# Side-chain preferences of a minibinder against a Cytophagales ferredoxin subunit

The starting design is a 92-residue minibinder that rests its second and third helices against a largely loop-built surface of its target, the ferredoxin subunit of a nitrite reductase or ring-hydroxylating dioxygenase from Cytophagales. The sequence shown may be only one domain of that protein.

Target sequence: MNILKQINSAWPTRWAVVFLFLFLNCSPDQSDDPIPYQPFADIVMNLNLPENTGLRSTGGYRYIGGGIRGIILYNQGSNVFYAYERNCSFHPNDACATVNVDVSTLFMIDPCCNSQFNFSTGNPQGGAASRPLRKYRTTLLANTLTITDEIVDQ

Starting binder sequence: DVLIKLIIYLPIVKKFMKGNSKKRKFLIQQILRLIKMVLDQEKIIIELRKELKSKGKKNKKEKREIKQSIRELEKQQEKKVEILEKLVKELQ

Predicted structure:
């Protein structure tokens, strides 16, 4: 109670200084920070191994190592595979900025920021993110799938 | 059995394709994508069952691996069909 009385005579000036500091101390928006990059050795996979059975059909996916926070490898169909970096494109330096496959298997989601990403394009389709997920180059030769650290930008 | 469910769902999806809202169009796209996934999985399961039937007695390890692959695909397919049923219900 008495604290408010003691500030009363200088109230407009003191609050103006506080508000001015708030405006001067506005930190940069980190939503556009670059997704970190780390080179990794080629990942070579034999699609005929039992561990890759779930990956052999359209809409199949697998979590694999590599990249910054791991890779989601996705069968788009028609012998096309996408390798998505799991580091979310929104606030990519946040400790929780890791993308998972949604339980529906229809999209990818960062449960921390609720950003949703289209599996076929990597583009945001809901939530906070405005940039697509990073995608790594893939090459399929017969039943051998190779993922490299080359970034495939749209 | 799975193919029978897909035959039932196609007329329902076709009914709602006309003059649809943005939300309904997105839902229909998800349903059609799931149908494609289930069909492509069924093709692989059929191929694996043919391969299993052609293996002789001396290929016990290979037969075990094929059976495991079929079980994995059937489990994933059942999950997709459950999701498909929920989405078709939401469309109606």
């Amino acid at each position: 109670m008495n604290i408010l009385k003691q500030i009363n005579s200088a109230w407009p000036t003191r609050w103006a200084v506080v508000f001015l500091f708030l405006f001067l101390n506005c930190s940069p928006d980190q939503s556009d920070d670059p997704i970190p990059y780390q080179p990794f050795a080629d990942i070579v996979m034999n699609l005929n191994l039992p561990e890759n059975t779930g990956l052999r059909s359209t809409g199949g996916y697998r979590y694999i190592g590599g990249g910054i926070r791991g890779i989601i490898l996705y069968n788009q169909g028609s012998n096309v595979f996408y390798a998505y970096e799991r580091n979310c494109s929104f606030h990519p330096n946040d400790a929780c900025a890791t993308v998972n496959v949604d339980v529906s298997t229809l999209f990818m989601i960062d449960p921390c920021c609720n950003s949703q990403f289209n599996f076929s394009t990597g583009n945001p389709q809901g939530g906070a993110a405005s940039r697509p997920l990073r995608k790594y180059r893939t090459t399929l030769l017969a039943n051998t799938l190779t993922i490299t650290d080359e970034i495939v930008d749209q | 059995d799975v193919l029978i469910k897909l035959i039932i769902y196609l007329p329902i999806v076709k009914k709602f394709m006309k003059g649809n809202s943005k939300k309904r169009k997105f839902l229909i796209q998800q349903i059609l994508r799931l149908i494609k996934m289930v069909l492509d999985q069924e093709k692989i399961i059929i191929e694996l069952r043919k391969e299993l039937k052609s293996k002789g007695k001396k290929n016990k390890k290979e037969k075990r691996e094929i059976k495991q692959s079929i079980r994995e695909l059937e489990k994933q397919q059942e999950k997709k069909v459950e999701i498909l049923e929920k989405l078709v219900k939401e469309l109606q």

Along helix 2 of the binder, F26 lies against the target's Q125, Q30 and L34 meet its L106, and R33 hydrogen-bonds to its strand residues Y74 and Q76. Further on, the binder's M37, D40, Q41 and I44 follow the target segment from G59 back to R56, with D40 hydrogen-bonded to T58. From helix 3, E65 meets the target's P50, while S69, E72 and L73 gather around its T53, and I83 reaches its S104.

All structures and binding changes described here are computed, by a model that scores predicted interfaces, and none is measured. Each variant carries mutations in the binder and is compared with the working design, the best found up to that point.

## Contacts around the target's L106, T53 and R56

The first variant, Q30N with K80Q, scores below the starting design. The shorter amide at position 30 still lies against the target's L106, and Q80 grazes its T105 much as the lysine does. The larger differences appear elsewhere. The binder's R33 loses its hydrogen bonds to the target's Q76, and M37 leaves T58, although D40 gains contact with S57. These losses may account for the decline, but neither mutation can be singled out as their cause.

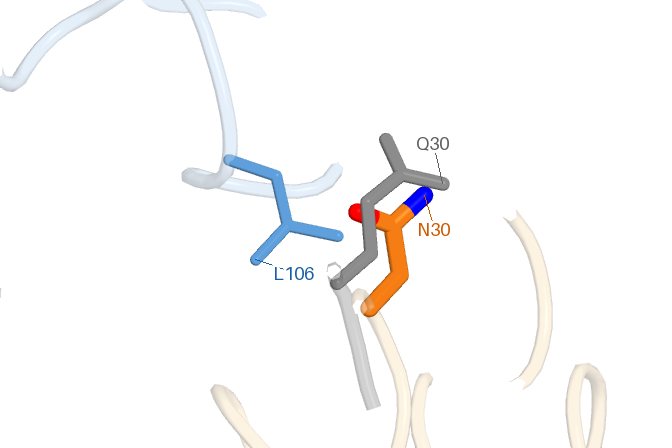
Q30N beside the target's L106, with the old side chain in gray, the new one in orange and target residues in blue. Throughout, dashed lines are the polar contacts of just the one model drawn; the text goes by what most predictions agree on, which may be fewer bonds.

L48E with S69L also scores below the starting design. Position 48 only brushes the target's R56 with either side chain, so the new acid finds no salt bridge. Serine 69 both contacts and hydrogen-bonds to the target's T53, whereas leucine has no hydroxyl and merely skims T53 and R56. The binder's L73 comes away from T53 too, which suggests that a small polar residue helps seat helix 3 here.

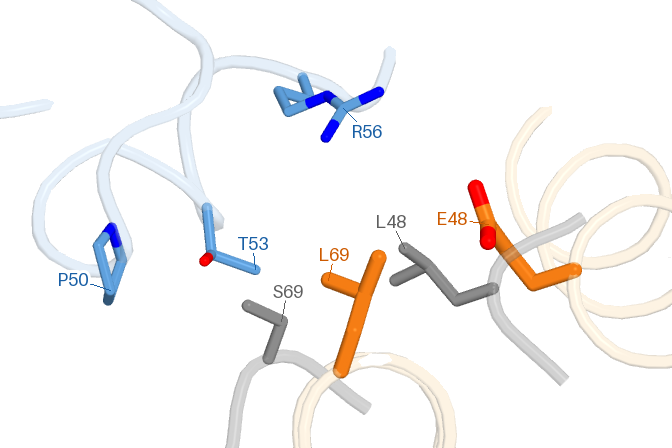
S69L and L48E, shown with the target's P50, T53 and R56.

Pairing I44L with I83V gives a variant that scores above the starting design and becomes the working design. L44 keeps the contact with the target's R56 but not, in this model, with S57, and the smaller V83 still rests on its S104. Both positions remain hydrophobic. Leucine generally suits a helix better than isoleucine, which could contribute, but the contacts themselves do not explain the gain.

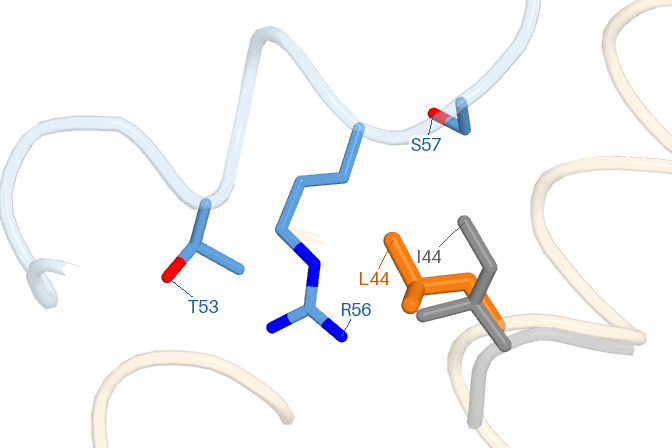
I44L near the target's T53, R56 and S57.

Q30Y with L34M scores about level with the working design, and neither mutation is kept. Both new side chains lie against the target's L106, as their predecessors do, and the tyrosine adds a hydrogen bond to its Q125. This patch appears to accept varied shapes, though the added bond brings no evident net benefit.

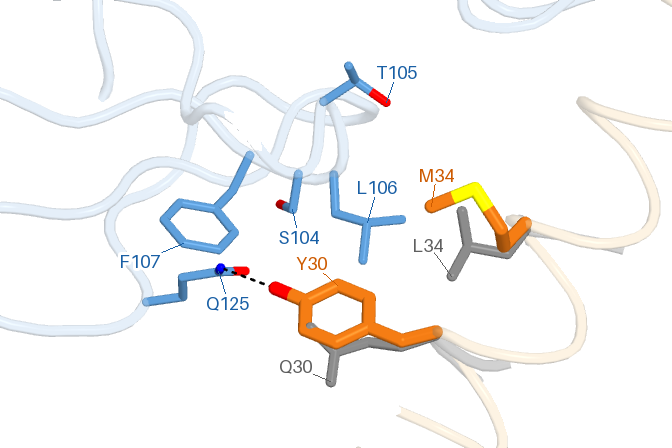
Q30Y and L34M among the target's S104, T105, L106, F107 and Q125.

## The target's S57–T58 loop and its surroundings

D40L with S69T scores far below the working design, and the variant cannot be placed on the target with confidence. In the working design, the binder's D40 hydrogen-bonds to the target's T58, and S69 to its T53. Leucine cannot make the first of these bonds, while threonine keeps a hydroxyl for the second but adds a branch close to the backbone. Without a reliable structure, their effects cannot be separated.

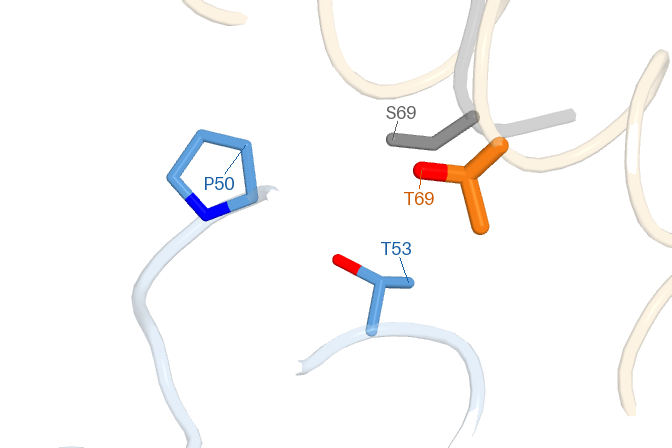
S69T, drawn with the target's P50 and T53.

The variant carrying D40N and Q41R likewise scores far below the working design and has no dependable binding arrangement. Before mutation, Q41 only grazes the target's S57, whereas D40 is bonded to its T58. Asparagine preserves the size of aspartate but removes its charge, and arginine adds a bulky cation next door. Loss of the carboxylate is a plausible cause, though the arginine may share responsibility.

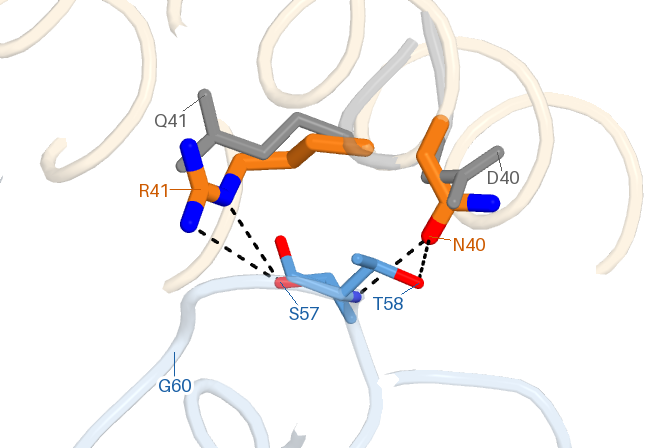
D40N and Q41R alongside the target's S57, T58 and G60.

Q30N returns, now with Q41K, and this variant scores above the working design, so both mutations are carried forward. N30 maintains the contact with the target's L106. The long, flexible lysine turns a marginal contact with its S57 into a hydrogen bond. Elsewhere, the binder's R33 settles against L106 and K80 forms a hydrogen bond to the target's T105. The new bonds offer a reasonable explanation. Since Q30N also occurs in the lower-scoring first variant, its own contribution remains uncertain.

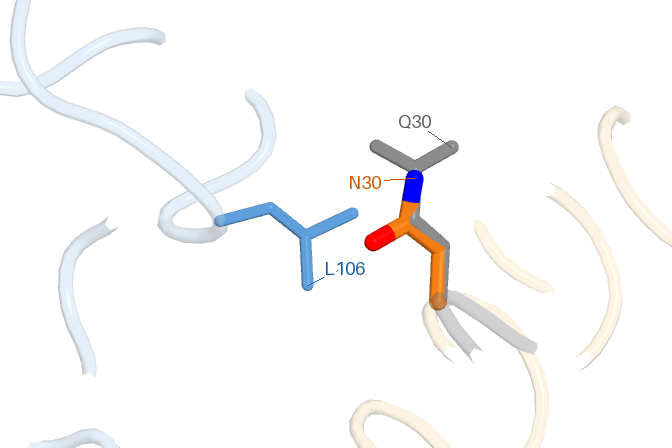
Q30N next to the target's L106.

With D40L and E65T, the design scores far below the working design, and its position on the target is again unresolved. The mutations remove the aspartate that bonds to the target's T58 and shorten the side chain that reaches its P50. Leucine at position 40 has now accompanied the same outcome with different partners, strengthening the inference that a nonpolar residue is poorly suited to face this threonine.

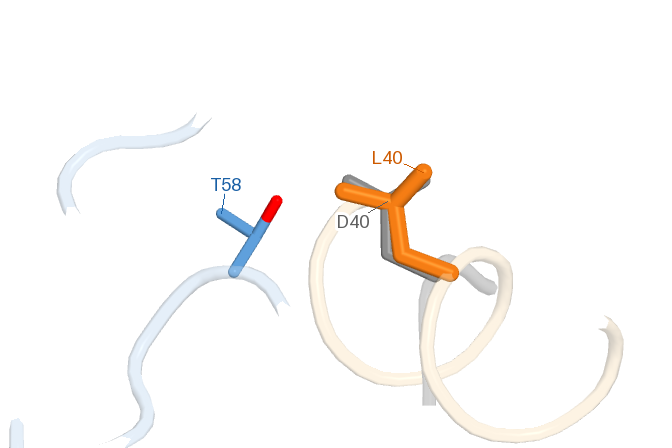
D40L near the target's T58, with the variant laid onto the earlier design's pose.

L44Q with S69Y scores far below the working design and yields no trustworthy complex. In the current model, L44 lies against both R56 and S57 of the target, and glutamine makes that surface polar. Tyrosine puts a large ring where a small serine bonds to the target's T53. Either could be disruptive, although every replacement of S69 so far belongs to a lower-scoring variant.

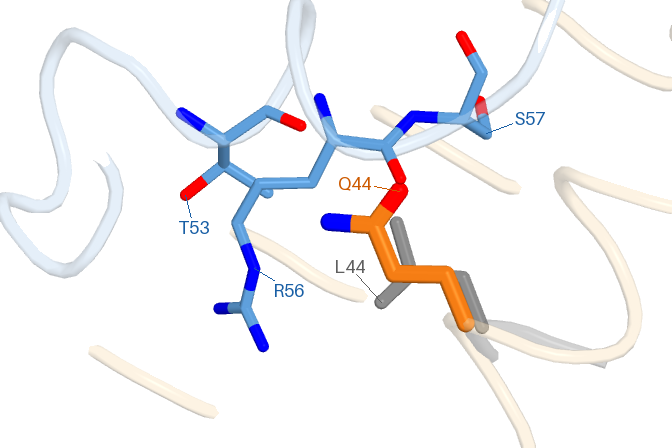
L44Q with the target's T53, R56 and S57, the variant being superimposed on the earlier design's pose.

D40N combined with K41Q scores far below the working design, this time with a structure to inspect. N40 lies against the target's S57 and T58, but bonds to the backbone of T58 where aspartate bonds to the side chain. Q41 gives up the lysine's hydrogen bond to S57. Further along the helix, the binder's R33 loses its bonds to the target's Y74 and Q76. A local change in bonding may therefore shift the helix enough to disturb a separate site.

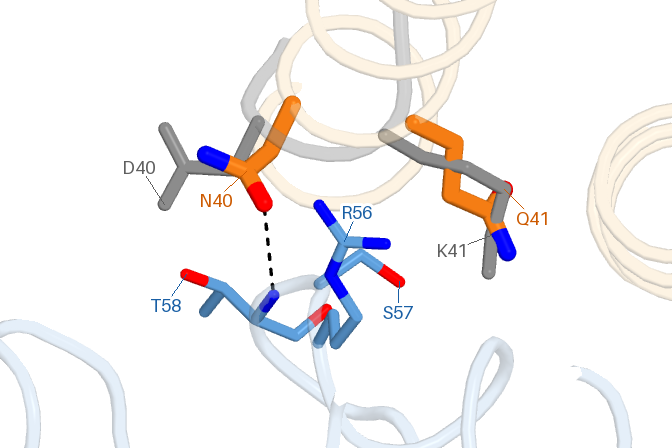
D40N and K41Q facing the target's R56, S57 and T58.

## The binder's periphery

The G19S and E72D variant scores above the working design and takes its place. Position 19 is in a binder loop, and position 72, on helix 3, no longer has a steady contact with the target by this stage. Neither new side chain makes one. The contact gained is a hydrogen bond from the binder's R33 to the target's S120. A small adjustment of the binder's shape or placement could be responsible, but the contacts do not show how.

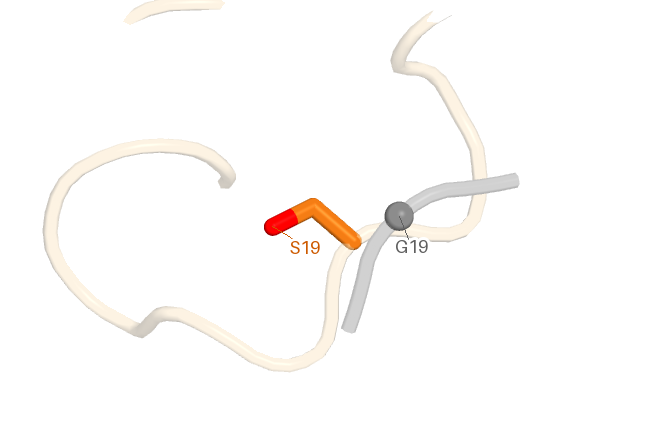
G19S, with no target residue close enough to be drawn.

## The site formed by the target's Y74, Q76 and S120

R33E with E65L scores far below the working design. The binder's R33 hydrogen-bonds to the target's Y74, S120 and both the side chain and backbone of Q76, while also lying against L106. Glutamate, shorter and oppositely charged, retains only the bond to S120, and the binder's F26 leaves the target's Q125. L65 still meets the target's P50, so position 33 is the likelier source of the drop.

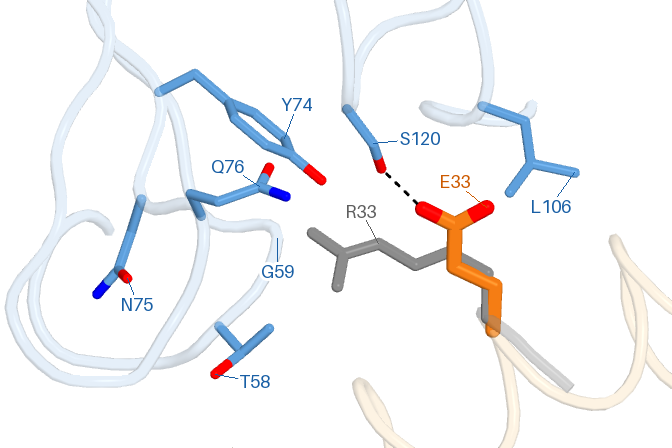
R33E, shown with the target's T58, G59, Y74, N75, Q76, L106 and S120.

R33K with M37E scores below the working design. Lysine preserves the positive charge but bonds only to the target's Y74, suggesting that arginine's broad guanidinium group matters beyond its charge. E37 keeps methionine's contacts with the target's T58 and G59, though it places an acid on that surface. The binder's V83 gains contact with L106, while F26 parts from Q125 and L44 from S57.

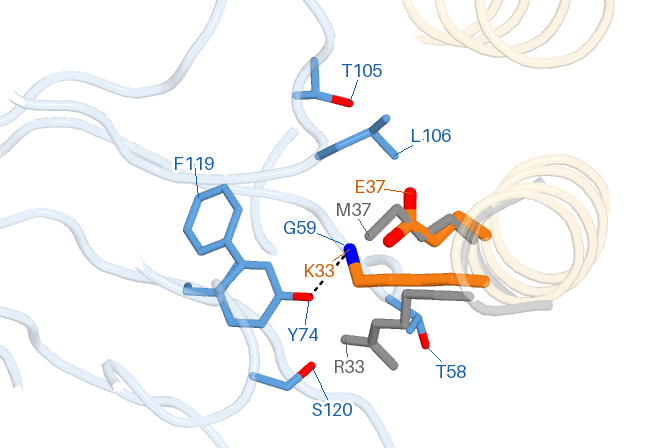
R33K and M37E amid the target's T58, G59, Y74, T105, L106, F119 and S120.

A variant with R33M and L73T also scores below the working design. Methionine is long but cannot reproduce arginine's hydrogen bonds, and it only brushes the target's L106. The shorter T73 barely reaches the target's T53, against which leucine rests. The binder's F26 and L44 again lose Q125 and S57, respectively, so the decline may reflect loosening along both helices.

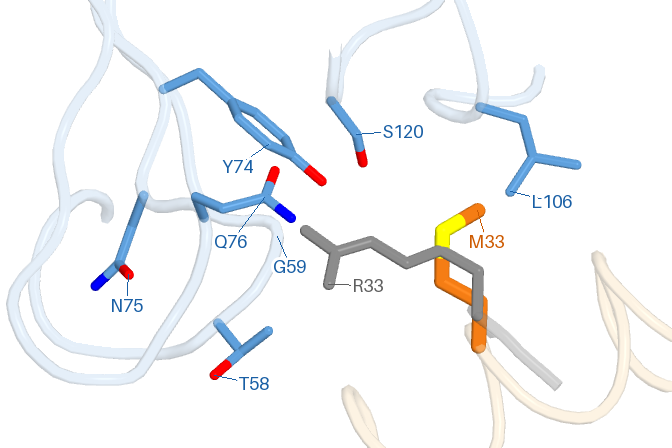
R33M in the site bordered by the target's T58, G59, Y74, N75, Q76, L106 and S120.

R33L together with K41H scores far below the working design. Histidine preserves the hydrogen bond to the target's S57, but L33 makes none of arginine's bonds and scarcely meets L106. The binder's F26 leaves the target's Q125, and K80 loses its bond to T105. A nonpolar side chain appears unable to serve this polar site, although the histidine may also contribute to the fall.

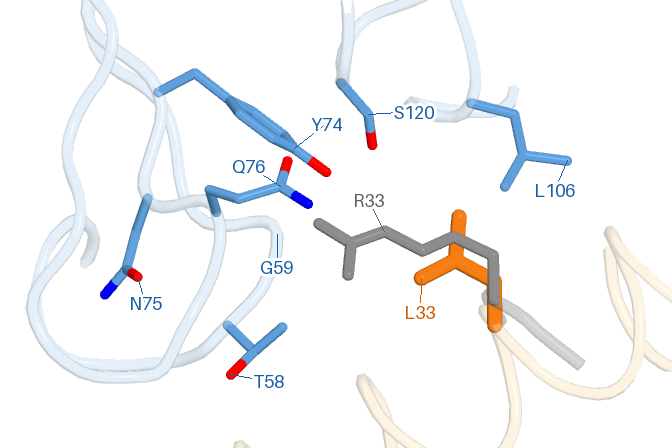
R33L with the target's T58, G59, Y74, N75, Q76, L106 and S120.

## The interface as a whole

The best design is the one established by G19S and E72D, which also retains I44L, I83V, Q30N and Q41K. It scores far above the starting design, and its interface is predicted with confidence.

Final binder sequence: DVLIKLIIYLPIVKKFMKSNSKKRKFLIQNILRLIKMVLDKEKLIIELRKELKSKGKKNKKEKREIKQSIRDLEKQQEKKVEVLEKLVKELQ

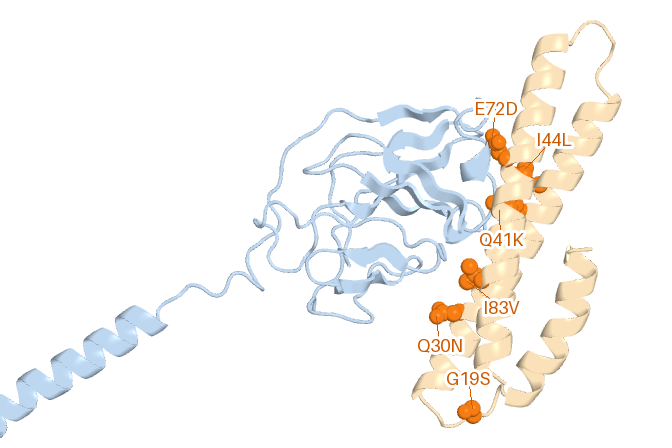
The final complex, with the target in pale blue, the binder in pale orange and the side chains that differ from the start as orange spheres.

Because mutations always come in pairs, the preferences at individual positions are inferences. The predictions most consistently favor arginine at binder position 33, spanning the target's Y74, Q76 and S120, aspartate at 40 for its T58, and a small serine at 69 for its T53. Lysines at 41 and 80 add hydrogen bonds to the target's S57 and T105.

Around these polar contacts, the favored design keeps mostly hydrophobic side chains: F26 on the target's Q125, L34 on L106, M37 on T58 and G59, L44 on R56 and S57, L73 on T53, and V83 on S104. Positions 30 and 34 appear comparatively tolerant. The models argue against leucine or asparagine at 40, larger residues at 69, and replacing R33 with an acid, a nonpolar residue or even lysine. More tentatively, they disfavor polar replacements at 37, 44 and 73.